Mutating a minibinder against malonate decarboxylase holo-[acyl-carrier-protein] synthase

The target is malonate decarboxylase holo-[acyl-carrier-protein] synthase from Oxalobacteraceae.

Target sequence: MPATSTQRTARHQLVWLDACGWQAALASARPEHQPALQQWQHQQAPLVVRRREPDARADQICLGLPLPPDAVSGNKLRIGLRAARQHIARIKPALPLHLALGVDMPWQPVLLEFARAAQPFRLQVYGSLAMQVITGLPYLSARSDIDLLFHPRSAAQLEQCMGVLAQYAARLPLDGEIVFPGDQAVAWKEWQLAQASRAKVLVKASDGVRLSDTASLLATLEQH

Starting binder sequence: MISDAERAERLLALLMYLRDEYGGPFSYPQGISRETFRRYVERAARQLGAELSAELMELIIRAYVDGDEEAAEELRREVRRLRRARR

Backbone model:
Amino acid sequence: MPATSTQRTARHQLVWLDACGWQAALASARPEHQPALQQWQHQQAPLVVRRREPDARADQICLGLPLPPDAVSGNKLRIGLRAARQHIARIKPALPLHLALGVDMPWQPVLLEFARAAQPFRLQVYGSLAMQVITGLPYLSARSDIDLLFHPRSAAQLEQCMGVLAQYAARLPLDGEIVFPGDQAVAWKEWQLAQASRAKVLVKASDGVRLSDTASLLATLEQH
Amino acid sequence: MISDAERAERLLALLMYLRDEYGGPFSYPQGISRETFRRYVERAARQLGAELSAELMELIIRAYVDGDEEAAEELRREVRRLRRARR
């Protein structure tokens, strides 16, 4: 089903543009970014949904094209662009973790073990790991994290998943977000620390950012 | 009135948000003007209740928009200071 003005997008979803969308993106792009955009279009590679920028029009979504890290500096460039919702040809959720297990990294055997332990949580990945699997380009380096997305359905499930993450955190470079109802994202390491110290957590949502206590976020899991 | 630790927490939250959304000082997405990015930072600061000095704002702009490596290093030092002050 094509995207419409009533269809909501969530951060980290994968988006493919139709020809009109690419034409508009290329027309508005800075000259130095046009070769990368043309290559992306040719490869039919997805763009990644970002948080809405304040001056984006209501009919637009904010997208990013994450380039592989620079081989010398290690810098990661993300080309920002916007597309009208009507020009989204395809949208998919972030890549499921089970599709990202065949990577050539020293921690790969531990990742297999973790994936089995975390199977009930149906984790997804984004960032360097996801992009390398999707594109085949060299996104991963010795310093790369495994960026996970977790959508808890209950406080009990969240607690169980946090336990598995903590069990593996010394052996895998785990990072990523817990996504509460309403596309409210909190870094899992920040959540872990806040549980111990009752500190507030940074919440990233479609309408901006805020600091929140953990109790308020947990309450969203109890309202069905 | 908020404590020094609370001020540090809010500023740290702002800096971490900017890094996550814009790829950090060395990875800034191209095409945004200094004025536009300033507005985005000011909005995020208001949303987080972060008290953002003119000096820190200029440091953020130099690091993210101008690609100033010295500013980026100073910003990293500020993050480390804020982490300590939050404790």

All structures and binding outcomes described here are computed predictions, not measurements.

1. The first candidate carries R43→H in helix 2 of the binder, where the arginine rests against target P54. The binder bearing this mutation is predicted to outperform the starting design. Histidine keeps the contact with P54, and elsewhere binder E21 gains a backbone hydrogen bond with target R78. A compact ring may suit the proline surface better than a long, flexible, charged chain. The mutation is carried forward.

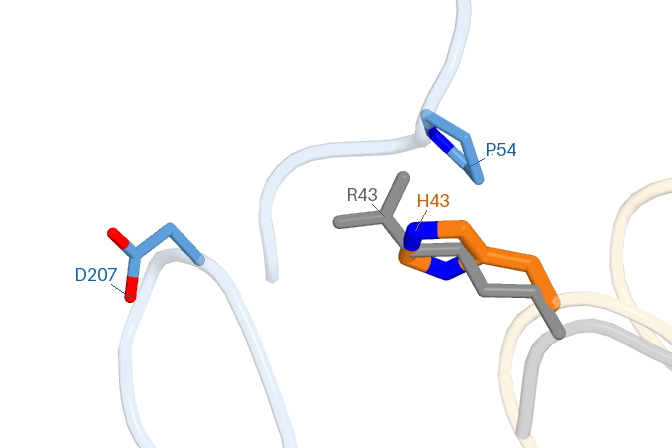
R43→H beside target P54 and D207, with the old side chain in gray, the new one in orange and target residues in blue. The close-ups each come from a single predicted structure, whose polar contacts are dashed; the text goes by what most predictions agree on, which may be fewer bonds.

2. G23→P + F26→G alters a binder loop, in which G23 only grazes target R78 and F26 has no lasting contact with the target. Given these mutations, the candidate is expected to surpass the best design so far in binding. P23 now packs against R78, G26 brushes target R30, H33 and L77, and binder S27 gains a hydrogen bond to the R78 backbone. Proline restricts a backbone while glycine frees it, so together they may let the loop settle against the target. Their separate effects are unknown, and both are kept.

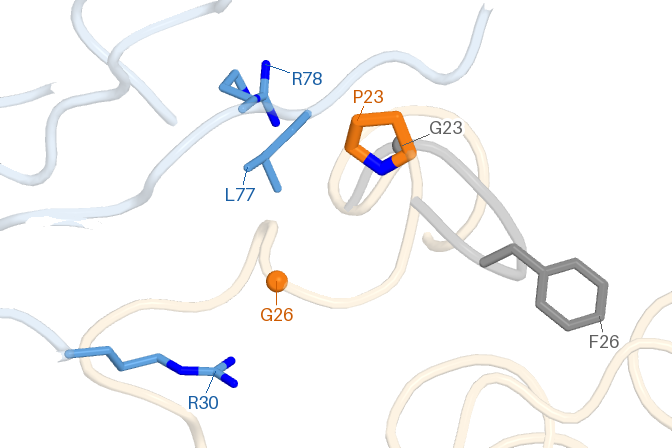
G23→P + F26→G with target R30, L77 and R78, the old binder superimposed on the new pose.

3. Y40→N + H43→W changes neighboring positions on helix 2. Binder Y40 lies against target E53, P54 and D55 and hydrogen bonds to D55 and R82, while binder H43 touches P54. In the prediction, this candidate sticks to the target far worse than the best design so far. N40 scarcely reaches E53 and P54, and W43 spreads over target R51, P54 and G208. Binder Q47 loses its contacts with target D207 and G208. Either the loss of the tyrosine or crowding by the tryptophan could be responsible, and neither mutation is kept.

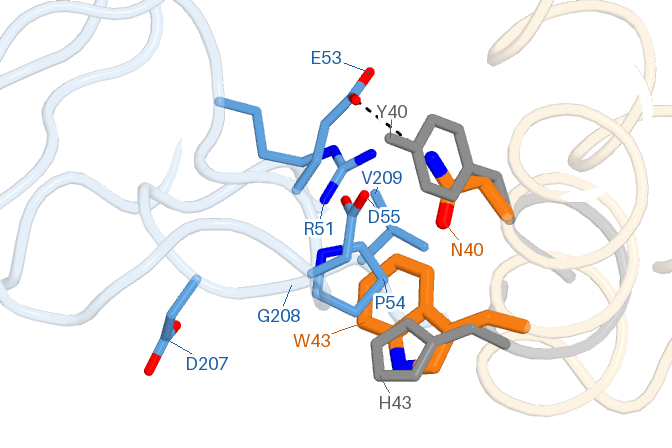
Y40→N + H43→W among target residues including R51, E53, P54, D55 and G208.

4. The next candidate is Y17→W + Q47→I. Binder Y17, in helix 1, hydrogen bonds to target R51 and packs against R51 and V209. Binder Q47, in helix 2, hydrogen bonds to the backbone of target D207 and V209 and lies on G208 and V209. Against the best design so far, predicted binding is far weaker. The candidate cannot be placed reliably on the target, so its contacts are unknown. Tryptophan lacks the tyrosine hydroxyl and isoleucine has no polar side-chain group, so lost hydrogen bonds at either site are a plausible cause. The pair is dropped.

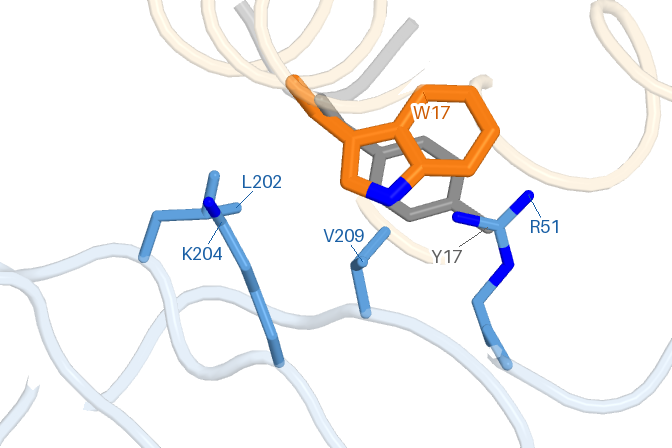
Y17→W with target R51, L202, K204 and V209.

5. D20→E + Y40→F lengthens the binder aspartate that forms a salt bridge with target K204, and removes the hydroxyl from the tyrosine that bonds to target D55 and R82. The pair pushes predicted binding sharply downward. E20 retains the salt bridge but comes close to the like charge of target E177. F40 touches target R51 in place of the tyrosine's partners, and binder Y17 stops packing on R51. Charge repulsion and the missing hydroxyl may both contribute, and both mutations are set aside.

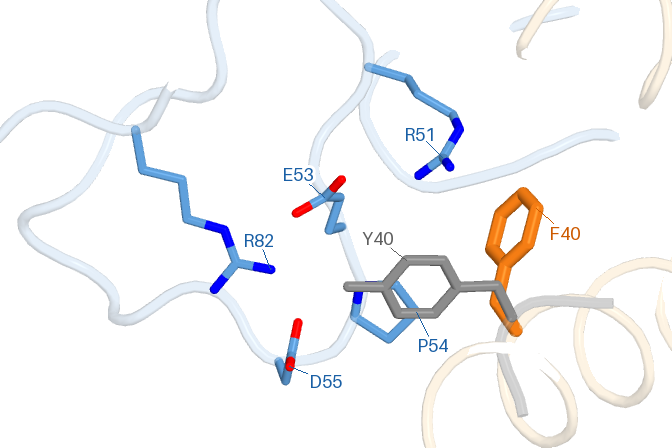
Y40→F with target R51, E53, P54, D55 and R82.

6. In E9→D + L48→K, the helix 1 glutamate being replaced lightly touches target K200 and L211, and the helix 2 leucine packs against target V209 and R210. Applied to the best design so far, the pair is predicted to disfavor binding strongly. No dependable bound arrangement emerges. Lysine may be costly because it brings a charge to a place where a nonpolar side chain packed, although its effect cannot be separated from that of D9. Neither is retained.

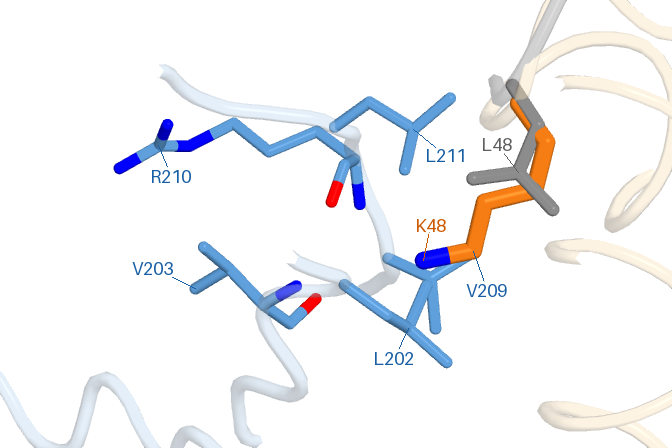
L48→K with target L202, V203, V209, R210 and L211, the candidate superimposed on the earlier design's pose.

7. E21→Q + L48→K combines the same replacement of the leucine with the removal of a charge from helix 1. Binder E21 forms a salt bridge with target R11, makes backbone hydrogen bonds with target R50 and R78, and lies against target R51. The binder bearing this pair is predicted to underperform the best design so far by a wide margin. Its position on the target is again uncertain. A neutral amide may suit these arginines less well than an acid, but the lysine shared with the previous candidate could also account for the result. The pair is discarded.

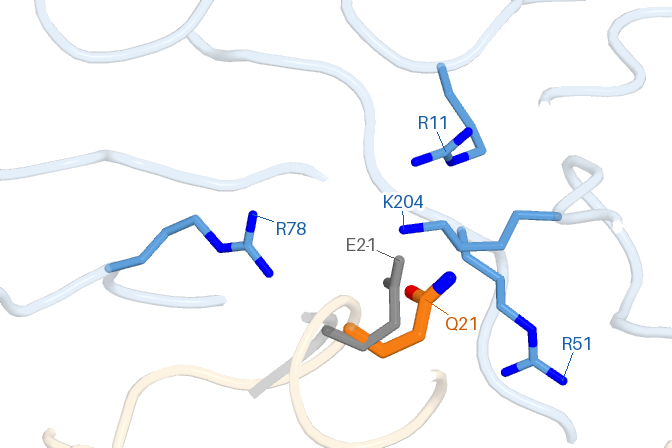
E21→Q with target R11, R51, R78 and K204, the candidate overlaid on the earlier design's pose.

8. R10→M + L48→E replaces a helix 1 arginine that rests on target L211, and puts an acid in place of the leucine beside target V209 and R210. Given these mutations, the candidate is expected to fall far short of the best design so far in binding. There is no trustworthy pose from which to read contacts. Position 48 may tolerate neither sign of charge, though the loss of binder R10 could matter too. Neither mutation goes forward.

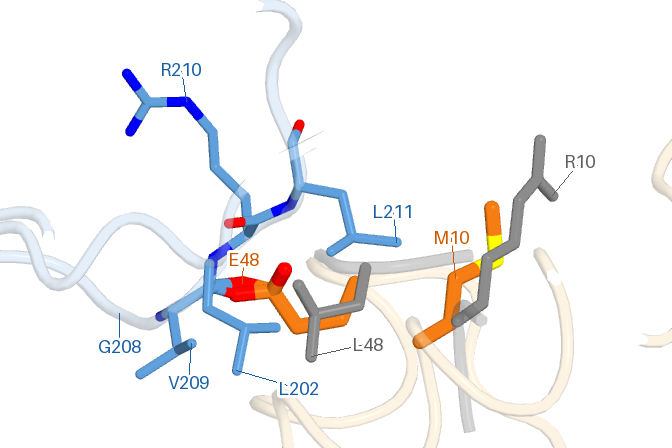
R10→M + L48→E with target L202, G208, V209, R210 and L211.

9. L48→F, on its own, presents an aromatic ring where the leucine meets target V209 and R210. As modelled, this binder sticks to the target far worse than the best design so far. It too lacks a reliable placement, and here the loss belongs to a single mutation. Hydrophobicity alone appears insufficient: taken with the lysine and glutamate candidates, the result suggests a site that needs an uncharged side chain of about leucine's size and shape. L48 stays.

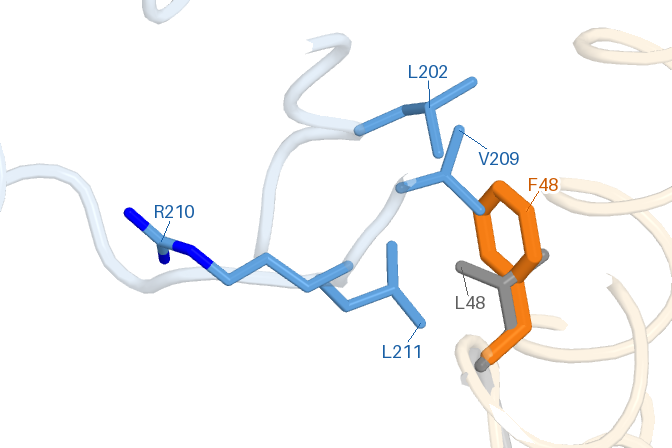
L48→F with target L202, V209, R210 and L211, the candidate superimposed on the earlier design's pose.

10. P29→V + D66→E replaces a loop proline that sits against target G80 and a helix 3 aspartate with no persistent target contact. Compared with the best design so far, predicted binding is stronger. Neither new side chain holds a contact with the target. However, binder S27 gains a hydrogen bond to the backbone of target K76 and packs against target R78, and binder Y28 reaches target R50. Binder E21 gives up its bonds with target R11 and R78. Removing the proline may let nearby loop residues fit more closely, but a contribution from E66 cannot be excluded. Both mutations are carried forward.

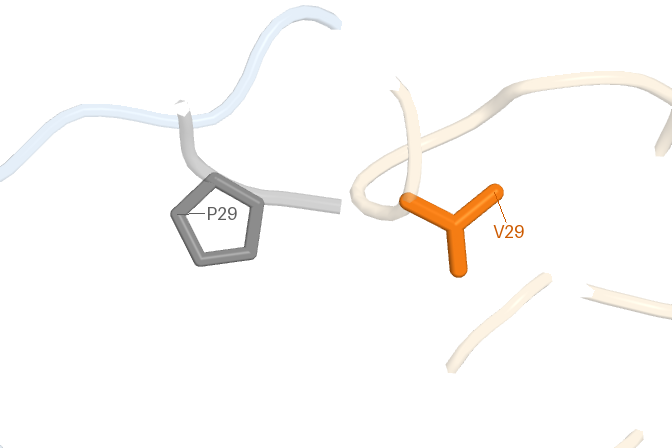
P29→V, with the old binder overlaid on the new pose and no target residue near enough to draw.

11. E78→L changes a glutamate in binder helix 4 that has no regular contact with the target. The mutation moves predicted binding essentially nowhere. Leucine does not engage the target either, which probably explains why exchanging an acid for a nonpolar group matters so little. The binder keeps E78.

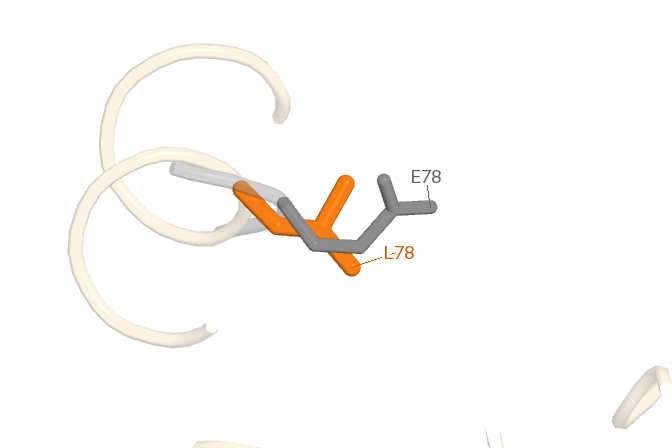
E78→L, with no target residue near enough to draw.

12. Y40→H + E73→R replaces the tyrosine bonded to target D55 and R82, and reverses a helix 4 charge that has no stable target partner. Applied to the best design so far, the pair strongly disfavors binding in the prediction. H40 still packs against target E53, P54 and D55 and bonds to D55, but the bond to R82 is gone. Binder R73 stays out of contact, while the binder loop loses contacts with target G64, K76 and R78. The shorter reach of histidine is the likelier cause, although it is not tested alone. The pair is rejected.

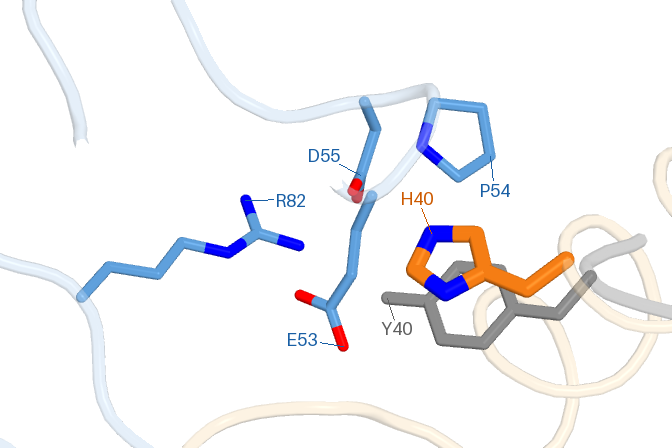
Y40→H with target E53, P54, D55 and R82.

13. S27→A removes the hydroxyl from a loop serine that hydrogen bonds to the backbone of target K76 and R78 and rests against R78. The binder bearing it is predicted to underperform the best design so far by a large margin. Alanine makes no lasting contact, binder P23 and Y28 both come off R78, and Y28 also leaves target G64. New bonds from binder E21 to target R50 and R78 do not compensate. The hydroxyl seems to anchor the surrounding loop, and S27 is retained.

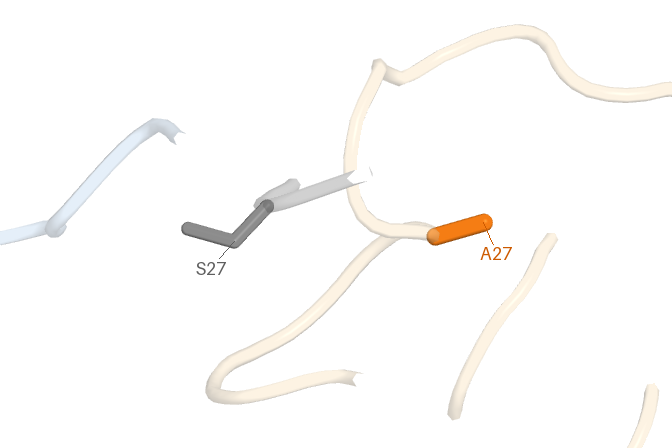
S27→A, with the old binder superimposed on the new pose and no target residue close enough to show.

14. E21→D + Y40→H shortens both the binder glutamate, now packed and salt-bridged against target R51, and the tyrosine that spans target D55 and R82. Given this pair, the candidate is expected to fall far short of the best design so far in binding. The binder shifts on the target. D21 forms salt bridges with target R51 and K204, but H40 merely packs against target E53 and P54, and binder S27 loses its hold on target K76 and R78. The extra charge pairing apparently cannot offset these losses, whichever mutation drives the shift. Both are dropped.

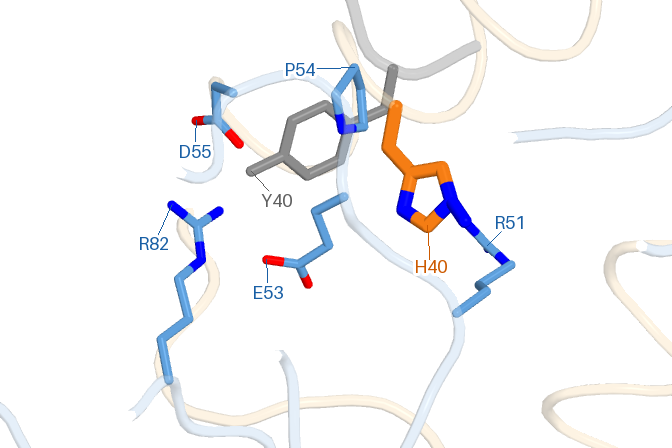
Y40→H with target R51, E53, P54, D55 and R82.

15. E9→Q + L52→V neutralizes a binder glutamate that now lies against target L211, and trims a loop leucine with no sustained target contact. This candidate is predicted to stick about as well as the best design so far. Q9 only skims target K200 and L211, V52 remains unengaged, and binder E21 gains a salt bridge with target R50. The charge at position 9 appears dispensable, but with no clear gain the pair is not adopted.

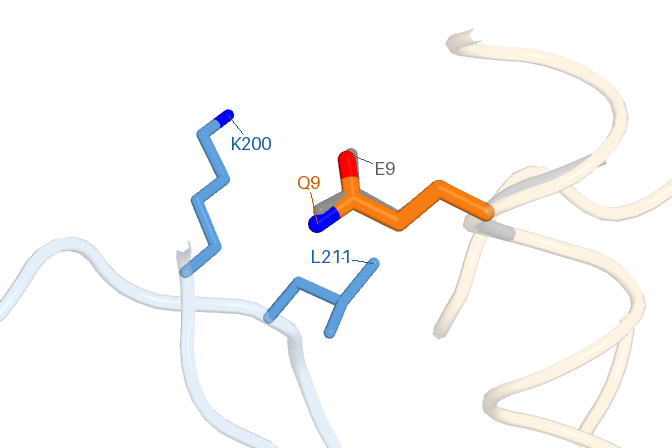
E9→Q with target K200 and L211.

16. P23→G returns the loop proline that packs against target R78 to glycine. Relative to the best design so far, computed binding is far weaker. Glycine hardly touches R78, the binder moves, its S27 loses the hydrogen bonds to the target backbone, and its Y17 comes off target K204. This reversal shows that P23 matters in the present loop, probably by supplying both a packing surface and a stiffer backbone. The proline stays.

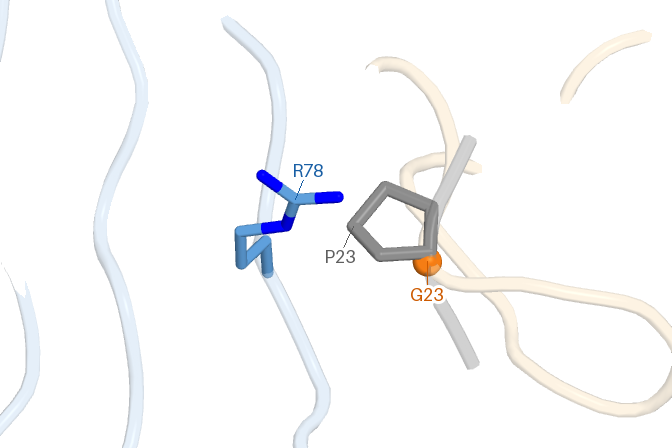
P23→G beside target R78.

The best design overall is candidate 10, which carries G23→P + F26→G + P29→V + R43→H + D66→E. It is predicted to bind far better than the starting design, and its interface is modelled with confidence.

Final binder sequence: MISDAERAERLLALLMYLRDEYPGPGSYVQGISRETFRRYVEHAARQLGAELSAELMELIIRAYVEGDEEAAEELRREVRRLRRARR

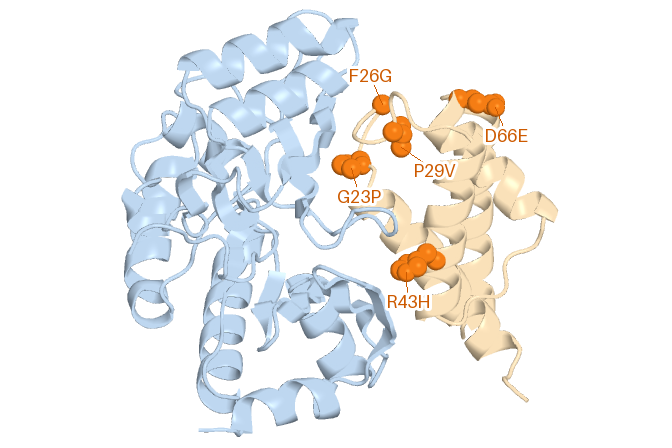
The whole final complex, with the target in pale blue, the binder in pale orange and side chains that differ from the start as orange spheres.

The predictions favor a binder whose loop lies closely along the target strand around R78. Single mutations support proline at binder position 23 for packing and serine at 27 for hydrogen bonds to the target backbone. Binder Y28 adds broad aromatic packing and a backbone hydrogen bond with R78, and binder Q30 bonds to target H33. Glycine at 26 and valine at 29 accompany improvements, though neither is tested alone.

On helix 2, the predictions favor tyrosine at 40, long enough to bond to both target D55 and R82, histidine at 43 against target P54, and leucine at 48 against target V209 and R210. They also favor keeping the amide of binder Q47 for the target backbone and, on helix 1, Y17 and the acids D20 and E21 facing target R51 and K204. The evidence for positions 17, 20, 21, 40 and 47 comes from contacts and paired mutations, so it is less direct. The changes to avoid are a charge or an aromatic ring at 48, a shorter or hydroxyl-free side chain at 40, alanine at 27 and glycine at 23.